The target is the PEP-utilising enzyme C-terminal domain-containing protein from Burkholderiales.

Target sequence: MQSPICMTRFIQQFSIYFSILLINRFDFLSIGTNDLIQYTLAIDRADHAVAHLYDPFHPAILNLLFNIIDQAKRANIPVAVCGEMAGDPSMTKLLLGLGLTDFSMHFSQLLLVKREILKADVGQLRTRIPAVLQAIEPEEQAQALEKLLA

Starting minibinder: DNEFMDAMNKGMAALKDKYEKILKAAKNSKDEKAEEKKEEFDENMFKLMKYFVKYVALYQKLQNSDDEDEKEKLEEEMKELEKKMTKLVKKMMQ

In silico complex, binder last:
């Protein structure tokens, strides 16, 4: 079985190539994190092996999100993330670190999320995000996320 | 180094070139067959992404398992998924 380093490289490269293929299809992207996997990415929730993929911290999902946002920016295609994650102020730093500039949420969440955006050091978040994207194992990911969100 | 992962990366890079040709044909032609080919490619692209996410999930579960029977089952599932992903990329290249 392959080492974590080989797996991390595979996830990154696949996510980059896939995002390039994906971006050529759209004039506008709206990514729903609650149903992103079911609606946009078509993952079967009934399969035990993928049941935990509704966790937005899954390495494959974070790498896909990062590269989709990056390719959309390179192509001047607007991208927004919507759903529960976009409206959660505790997730705002993660989404900013992933490169998101457009948030879609319920009006009642707007002020708290806007306050987090205004307080965030995006440059610092961008420097810390690689460790989050490279983390495969839960403990390593938890540590990288703790640093990102501190 | 993993032969599956290397082959998959090479296949994904080649799919970029194939997709660009498909997009160009669809833009330059009113041909309904060119548009159908683009749609089929897109469907397979999303199916491939679904397999990819599942493959990573199986890997994580394998790495966190202490049960040898579970590990064997997870390895079998991963190998079957490798076959599905390889077959799909080959189909998309046709």

Every structure and change in binding described here is a computed prediction, and none has been measured.

## Mutant 1

Problem: Are the binder mutations M5Q, A57T and Y59F predicted to hurt binding?

Solution: No, together they are predicted to help. In helix 1, M5 lay against target Q2, C6, M7 and F10; Q5 keeps F10 and hydrogen-bonds to the C6 backbone. In helix 2, T57 adds a hydroxyl that bonds to target H58, which alanine only grazed. F59 gives up tyrosine's hydrogen bond to the target Q2 backbone, but packs on target Q2, S3 and P4 as well as M7 and I136. The credit cannot be divided, and all three mutations enter the working design.

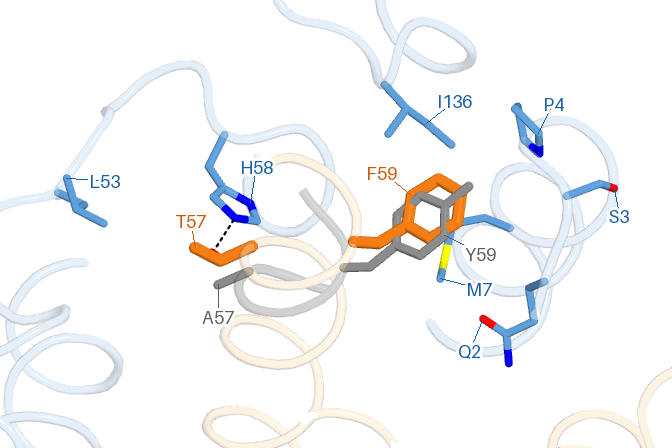
Y59F and A57T near target P4, M7, H58 and I136, with old side chains gray, new ones orange and target residues blue. The close-ups each come from a single predicted structure, whose polar contacts are dashed; the text counts only contacts that most of the models share.

## Mutant 2

Problem: Does F59L leave predicted binding unchanged?

Solution: No, it falls sharply, and the complex cannot be modelled reliably. F59 spanned the target's N-terminal residues and I136. Leucine is also hydrophobic, so the site probably needs the reach and flat face of a ring. F59 stays.

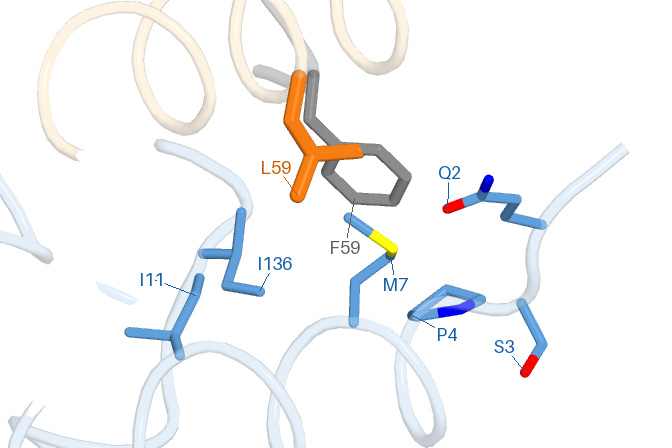
F59L beside target Q2, S3, P4, M7 and I136.

## Mutant 3

Problem: Does modelled binding survive E20D, F52A and K79R intact?

Solution: No, it weakens greatly, leaving no dependable pose. Binder E20 only brushed target N24, and K79, in helix 3, had no steady partner. F52, in helix 2, sat among target F10, I11, F14, A60 and L64. Emptying that hydrophobic pocket is the likeliest cause, though it is not tested alone. The mutant is dropped.

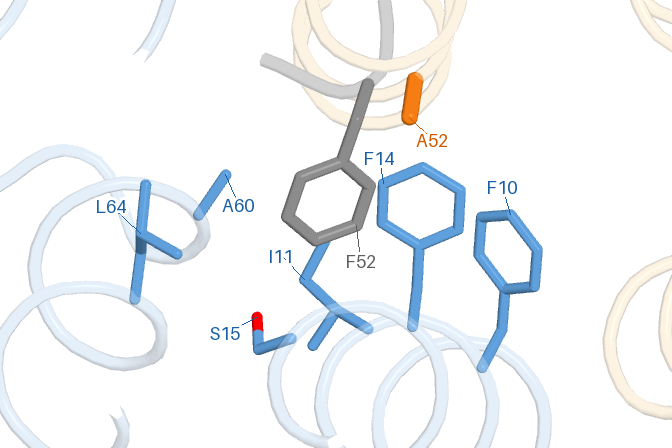
F52A among target F10, I11, F14, A60 and L64.

## Mutant 4

Problem: Which way does predicted affinity move with Y19E?

Solution: Upward. Y19, in helix 1, rested on target L21 and R25. Glutamate keeps the L21 contact and forms a salt bridge with R25, while binder M45 picks up target L22 and R25. A flexible polar side chain seems to suit this spot better than a ring. E19 joins the working design.

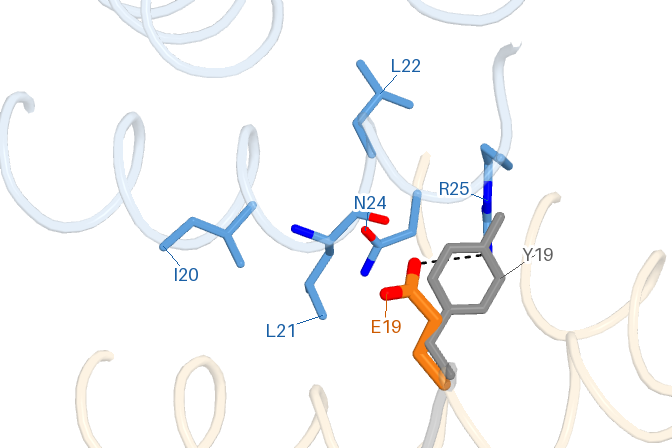
Y19E near target L21, N24 and R25.

## Mutant 5

Problem: Are D42Q, M45F and F52W tolerated without loss of predicted affinity?

Solution: No, the predicted loss is large, and no credible pose emerges. All three lie in helix 2. D42Q removes a charge paired with target R25. M45F puts a rigid ring where methionine fitted against target F18, L21, L22 and R25, and F52W may overfill the pocket by target F14. Any of them could be responsible, and none is kept.

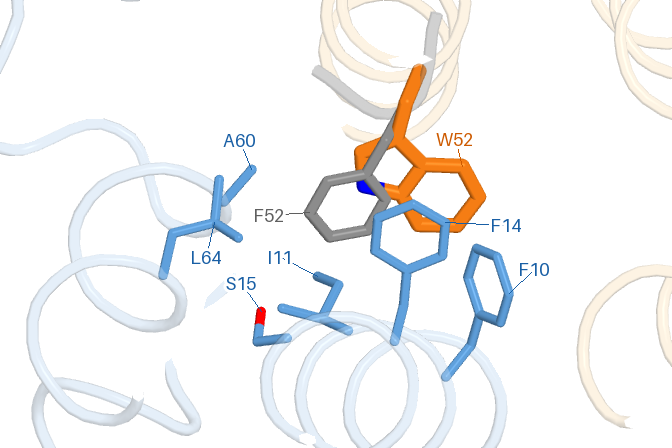
F52W, overlaid on the working design's pose, among target F10, I11, F14 and L64.

## Mutant 6

Problem: After F4Y, M12H and M85R, how well is the binder expected to bind?

Solution: Probably far less well, with no trustworthy placement. In helix 1, F4 touched target F10, and M12 nestled among target F14, Y17 and F18. M85, in helix 3, skimmed target F14. Each mutation brings polarity to an aromatic surface, which plausibly explains the loss. The working design stands.

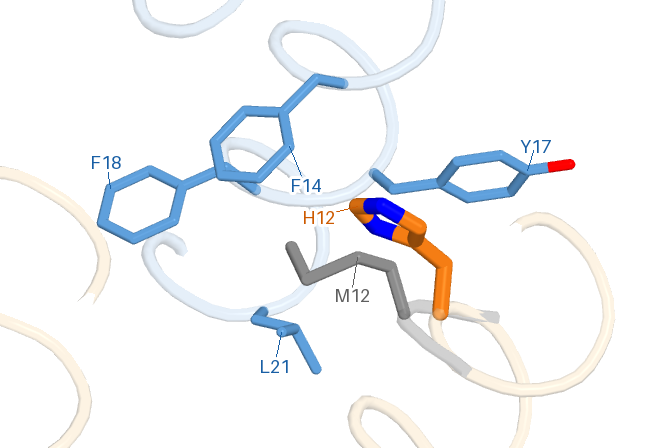
M12H, overlaid on the working design's pose, near target F14, Y17 and F18.

## Mutant 7

Problem: Would Q5S, M45W and E75Y hurt binding in the model?

Solution: Yes, modelled binding suffers badly. S5 keeps target F10 but lacks the hydrogen bond that Q5 makes to target Q2 in the working design. W45 holds target F18 and L21 but trades L22 and R25 for F14 and Y17, while binder M8 and N9 lose contacts. Y75, in helix 3, settles on target M1, which glutamate hardly reached. The bulky tryptophan may be displacing helix 1, though its effect is not isolated. The mutant is discarded.

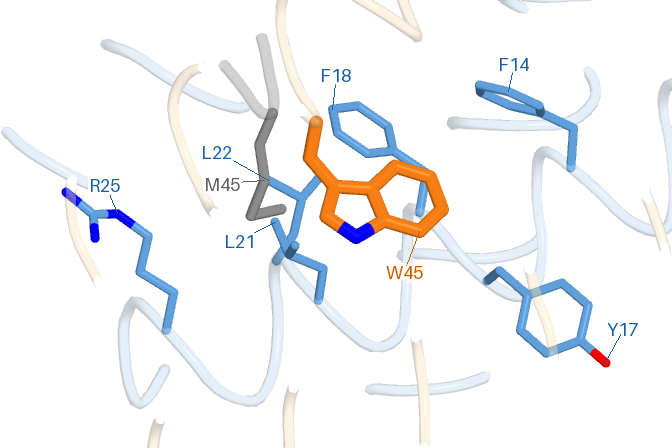
M45W among target F14, Y17, F18, L21, L22 and R25.

## Mutant 8

Problem: Does E19Q leave computed binding unchanged?

Solution: Yes, essentially. The salt bridge to target R25 goes, but glutamine still packs on target L21 and hydrogen-bonds to its backbone and to target N24. The gain from Y19E therefore need not depend on charge, since a neutral polar residue of similar size does about as well. E19 is retained.

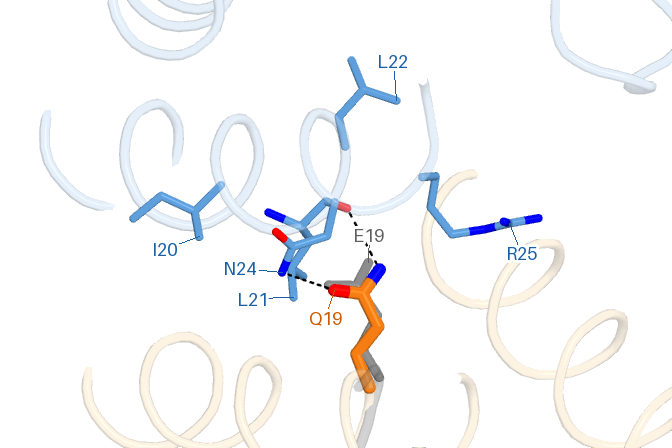
E19Q near target L21, N24 and R25.

## Mutant 9

Problem: Does predicted binding survive A13L, D42L and F52L intact?

Solution: No, it weakens, and the pose shifts. In helix 1, L13 loses alanine's contact with target Y17. L42 replaces the salt bridge with packing on target L21 and R25. L52 reaches target F10 and I11 but no longer F14, A60 or L64. Binder F4 and Q5 also slip off target F10. An underfilled pocket could explain the movement, but the other mutations may contribute. None is adopted.

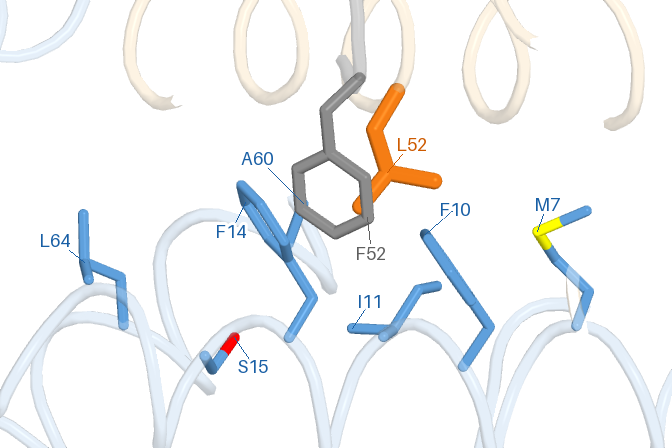
F52L near target F10, I11, F14, A60 and L64.

## Mutant 10

Problem: In which direction does K50F move the expected affinity?

Solution: Downward. K50, in helix 2, made only glancing contact with target D44, whereas phenylalanine packs on target V50. That added contact does not explain a loss. Possibly a hydrophobic ring is a poor substitute for a positive charge near target D44 and D47. K50 stays.

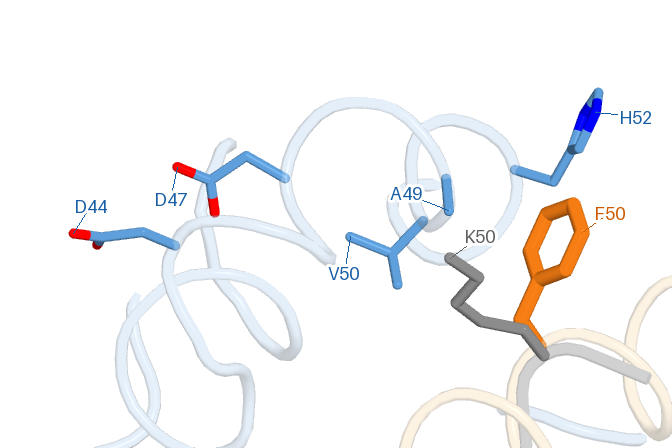
K50F near target D44, D47 and V50.

## Mutant 11

Problem: Are N2S, K54G and M85L tolerated without loss of modelled affinity?

Solution: Yes, modelled affinity is about the same. Binder position 2, in a loop, skims target Q2 before and after, as position 85 does target F14. Position 54, in helix 2, has no lasting contact either way. Binder Y55 stops packing on target Q2, at no evident cost. These positions appear peripheral, and the working design is unchanged.

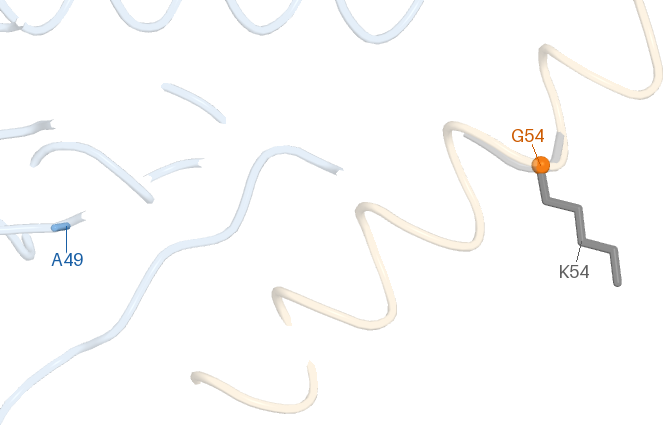
K54G near target A49.

## Mutant 12

Problem: With D42E, F52V and T57S, how well is the binder predicted to bind?

Solution: Probably much less well, and its position becomes uncertain. E42 keeps the charge that paired with target R25, and S57 keeps a hydroxyl like the one that bonded to target H58. Valine, however, is much smaller than F52 and unlikely to span the pocket from target F10 to L64. It is the leading suspect, without proof. The mutant is set aside.

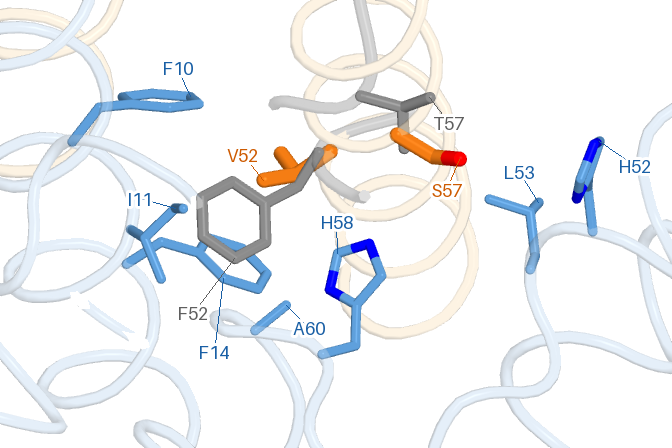
F52V and T57S near target F10, I11, F14, H58 and A60.

## Mutant 13

Problem: Is K50N expected to hurt binding?

Solution: No, it is predicted to be essentially neutral. A faint contact with target D44 gives way to a faint one with target A42. Lysine's charge thus seems dispensable, and the trouble with K50F more likely came from the ring's bulk or hydrophobicity. The working design keeps K50.

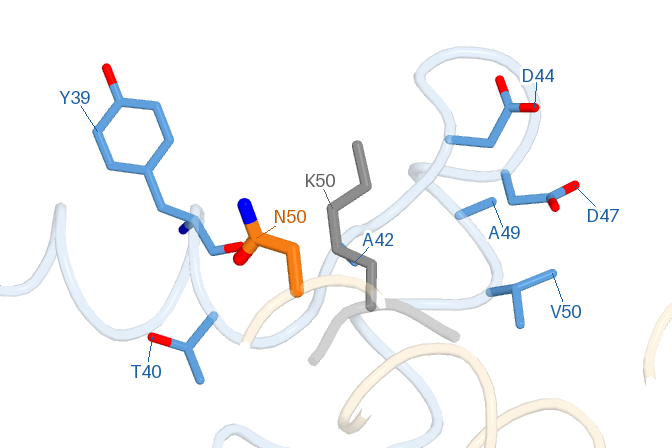
K50N near target A42, D44 and D47.

## Mutant 14

Problem: Does K16F leave predicted binding where it was?

Solution: Yes, roughly. K16, in helix 1, lay along target I20, and phenylalanine extends that contact to target Y17 and L21. The contacts do not explain why this brings no gain, a reminder that more packing need not mean a better design. K16 remains.

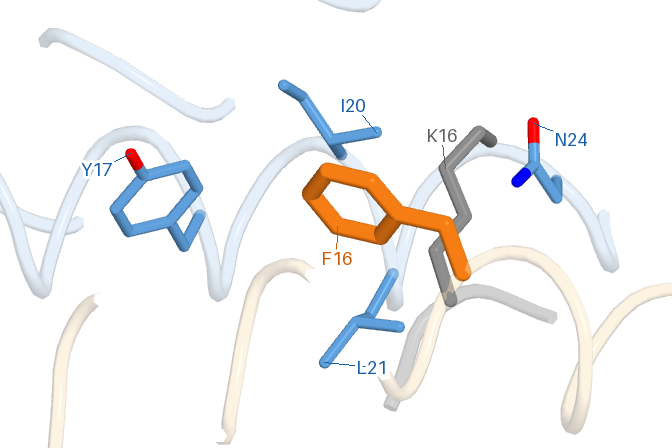
K16F beside target Y17, I20 and L21.

## Mutant 15

Problem: Does computed binding come through A13T, F46M and E75I intact?

Solution: Yes, about intact. T13 sits more loosely against target Y17 than alanine did. In helix 2, M46 exchanges phenylalanine's contacts with target L22 and Y39 for one with I37. I75 loses glutamate's slight touch on target M1, while binder M78 and M85 settle on target M1 and F14 respectively. Gains and losses may cancel, and nothing is carried forward.

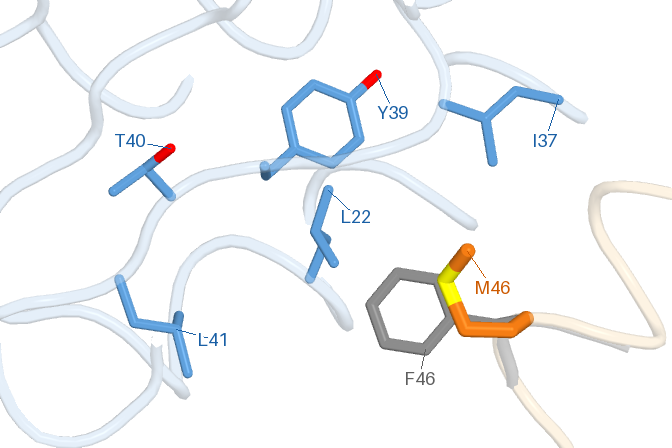
F46M near target L22, I37 and Y39.

## Mutant 16

Problem: Where does predicted affinity go with L48F, F59L and E75A?

Solution: Steeply downward, without a reliable pose. L48, in helix 2, packed on target F14, and E75 scarcely met target M1. F59L again removes the ring against target P4, M7 and I136. That mutation alone caused a large predicted loss earlier, so little can be learned about its companions. All are left out.

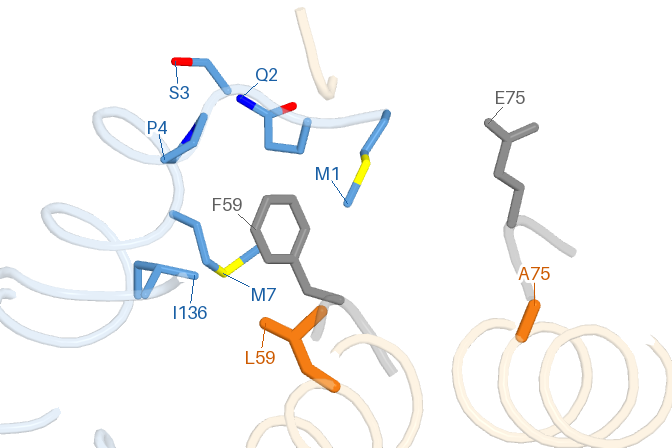
F59L and E75A near target M1, P4, M7 and I136.

## Mutant 17

Problem: Can F4A, M45Q and M78E be made without loss of expected affinity?

Solution: No, much of the expected affinity is lost, and no convincing complex forms in the model. F4A removes the ring touching target F10. M45Q places a polar amide against target F18, L21 and L22, and M78E puts a charge where helix 3 brushed target M7. Lost hydrophobic contact is a reasonable explanation, though no one mutation can be blamed. The working design stands.

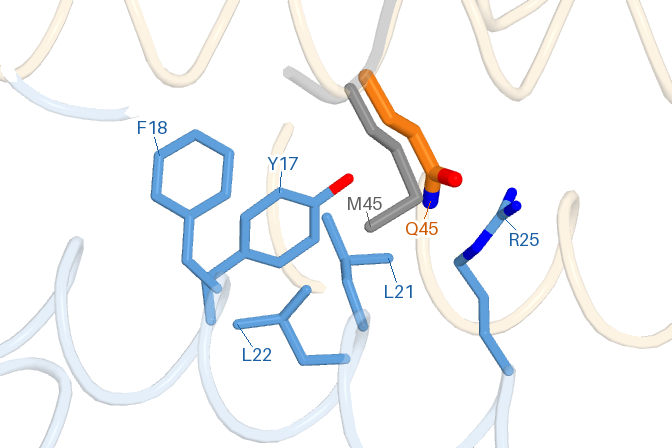
M45Q near target F18, L21, L22 and R25.

## Mutant 18

Problem: After M12R, D42E and F46E, what binding does the model predict?

Solution: Probably far weaker binding, with no well-defined pose. M12R brings a charge to target F14, Y17 and F18, and F46E brings another to the site by target L22 and Y39. D42E lengthens the acidic partner of target R25. The cost of burying charges is a likely cause, although the effects cannot be separated. The mutant is not kept.

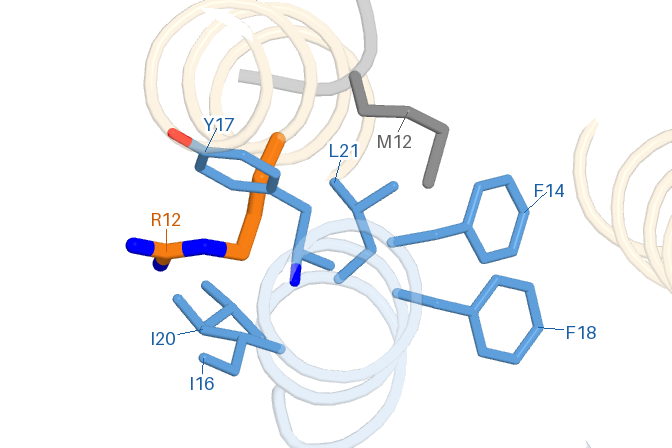
M12R, overlaid on the working design's pose, near target F14, Y17 and F18.

## What the target asks of a binder

The best design is mutant 4, which carries M5Q, Y19E, A57T and Y59F. It has a confidently modelled interface and is predicted to bind far better than the starting minibinder.

Final sequence: DNEFQDAMNKGMAALKDKEEKILKAAKNSKDEKAEEKKEEFDENMFKLMKYFVKYVTLFQKLQNSDDEDEKEKLEEEMKELEKKMTKLVKKMMQ

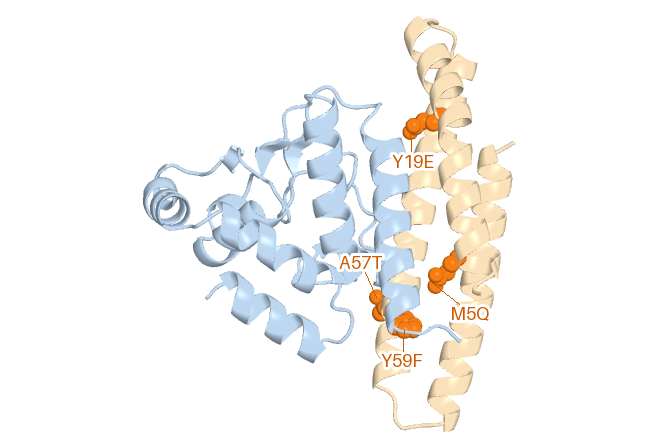
The whole final complex, with the target pale blue, the binder pale orange and the side chains that differ from the start as orange spheres.

The predictions favor a hydrophobic core on binder helices 1 and 2 that closely matches target F10, F14, F18 and their neighbors. F52 occupies the central pocket, and every mutant with a smaller or larger residue there fares worse. Flexible M12 and M45 cover the surface around target F18 and L21, supported by F4, M8, L48 and M49. The evidence for positions 4, 12, 45 and 52 comes only from combined mutations. The evidence at position 59 is direct: phenylalanine is strongly favored over leucine against the target's N-terminus and I136.

Around this core, the predictions favor polar partners. Glutamate or glutamine at binder position 19 suits the region of target L21, N24 and R25. The final design also pairs D42 with target R25, T57 with target H58 and Q5 with target Q2, though none of these is tested alone. Binder positions 2, 16 and 54 accept the changes tried, without predicted gain.

The predictions argue against resizing F52, losing the ring at 59, adding bulk at 45, placing phenylalanine at 50, and putting polar or charged groups into the hydrophobic core.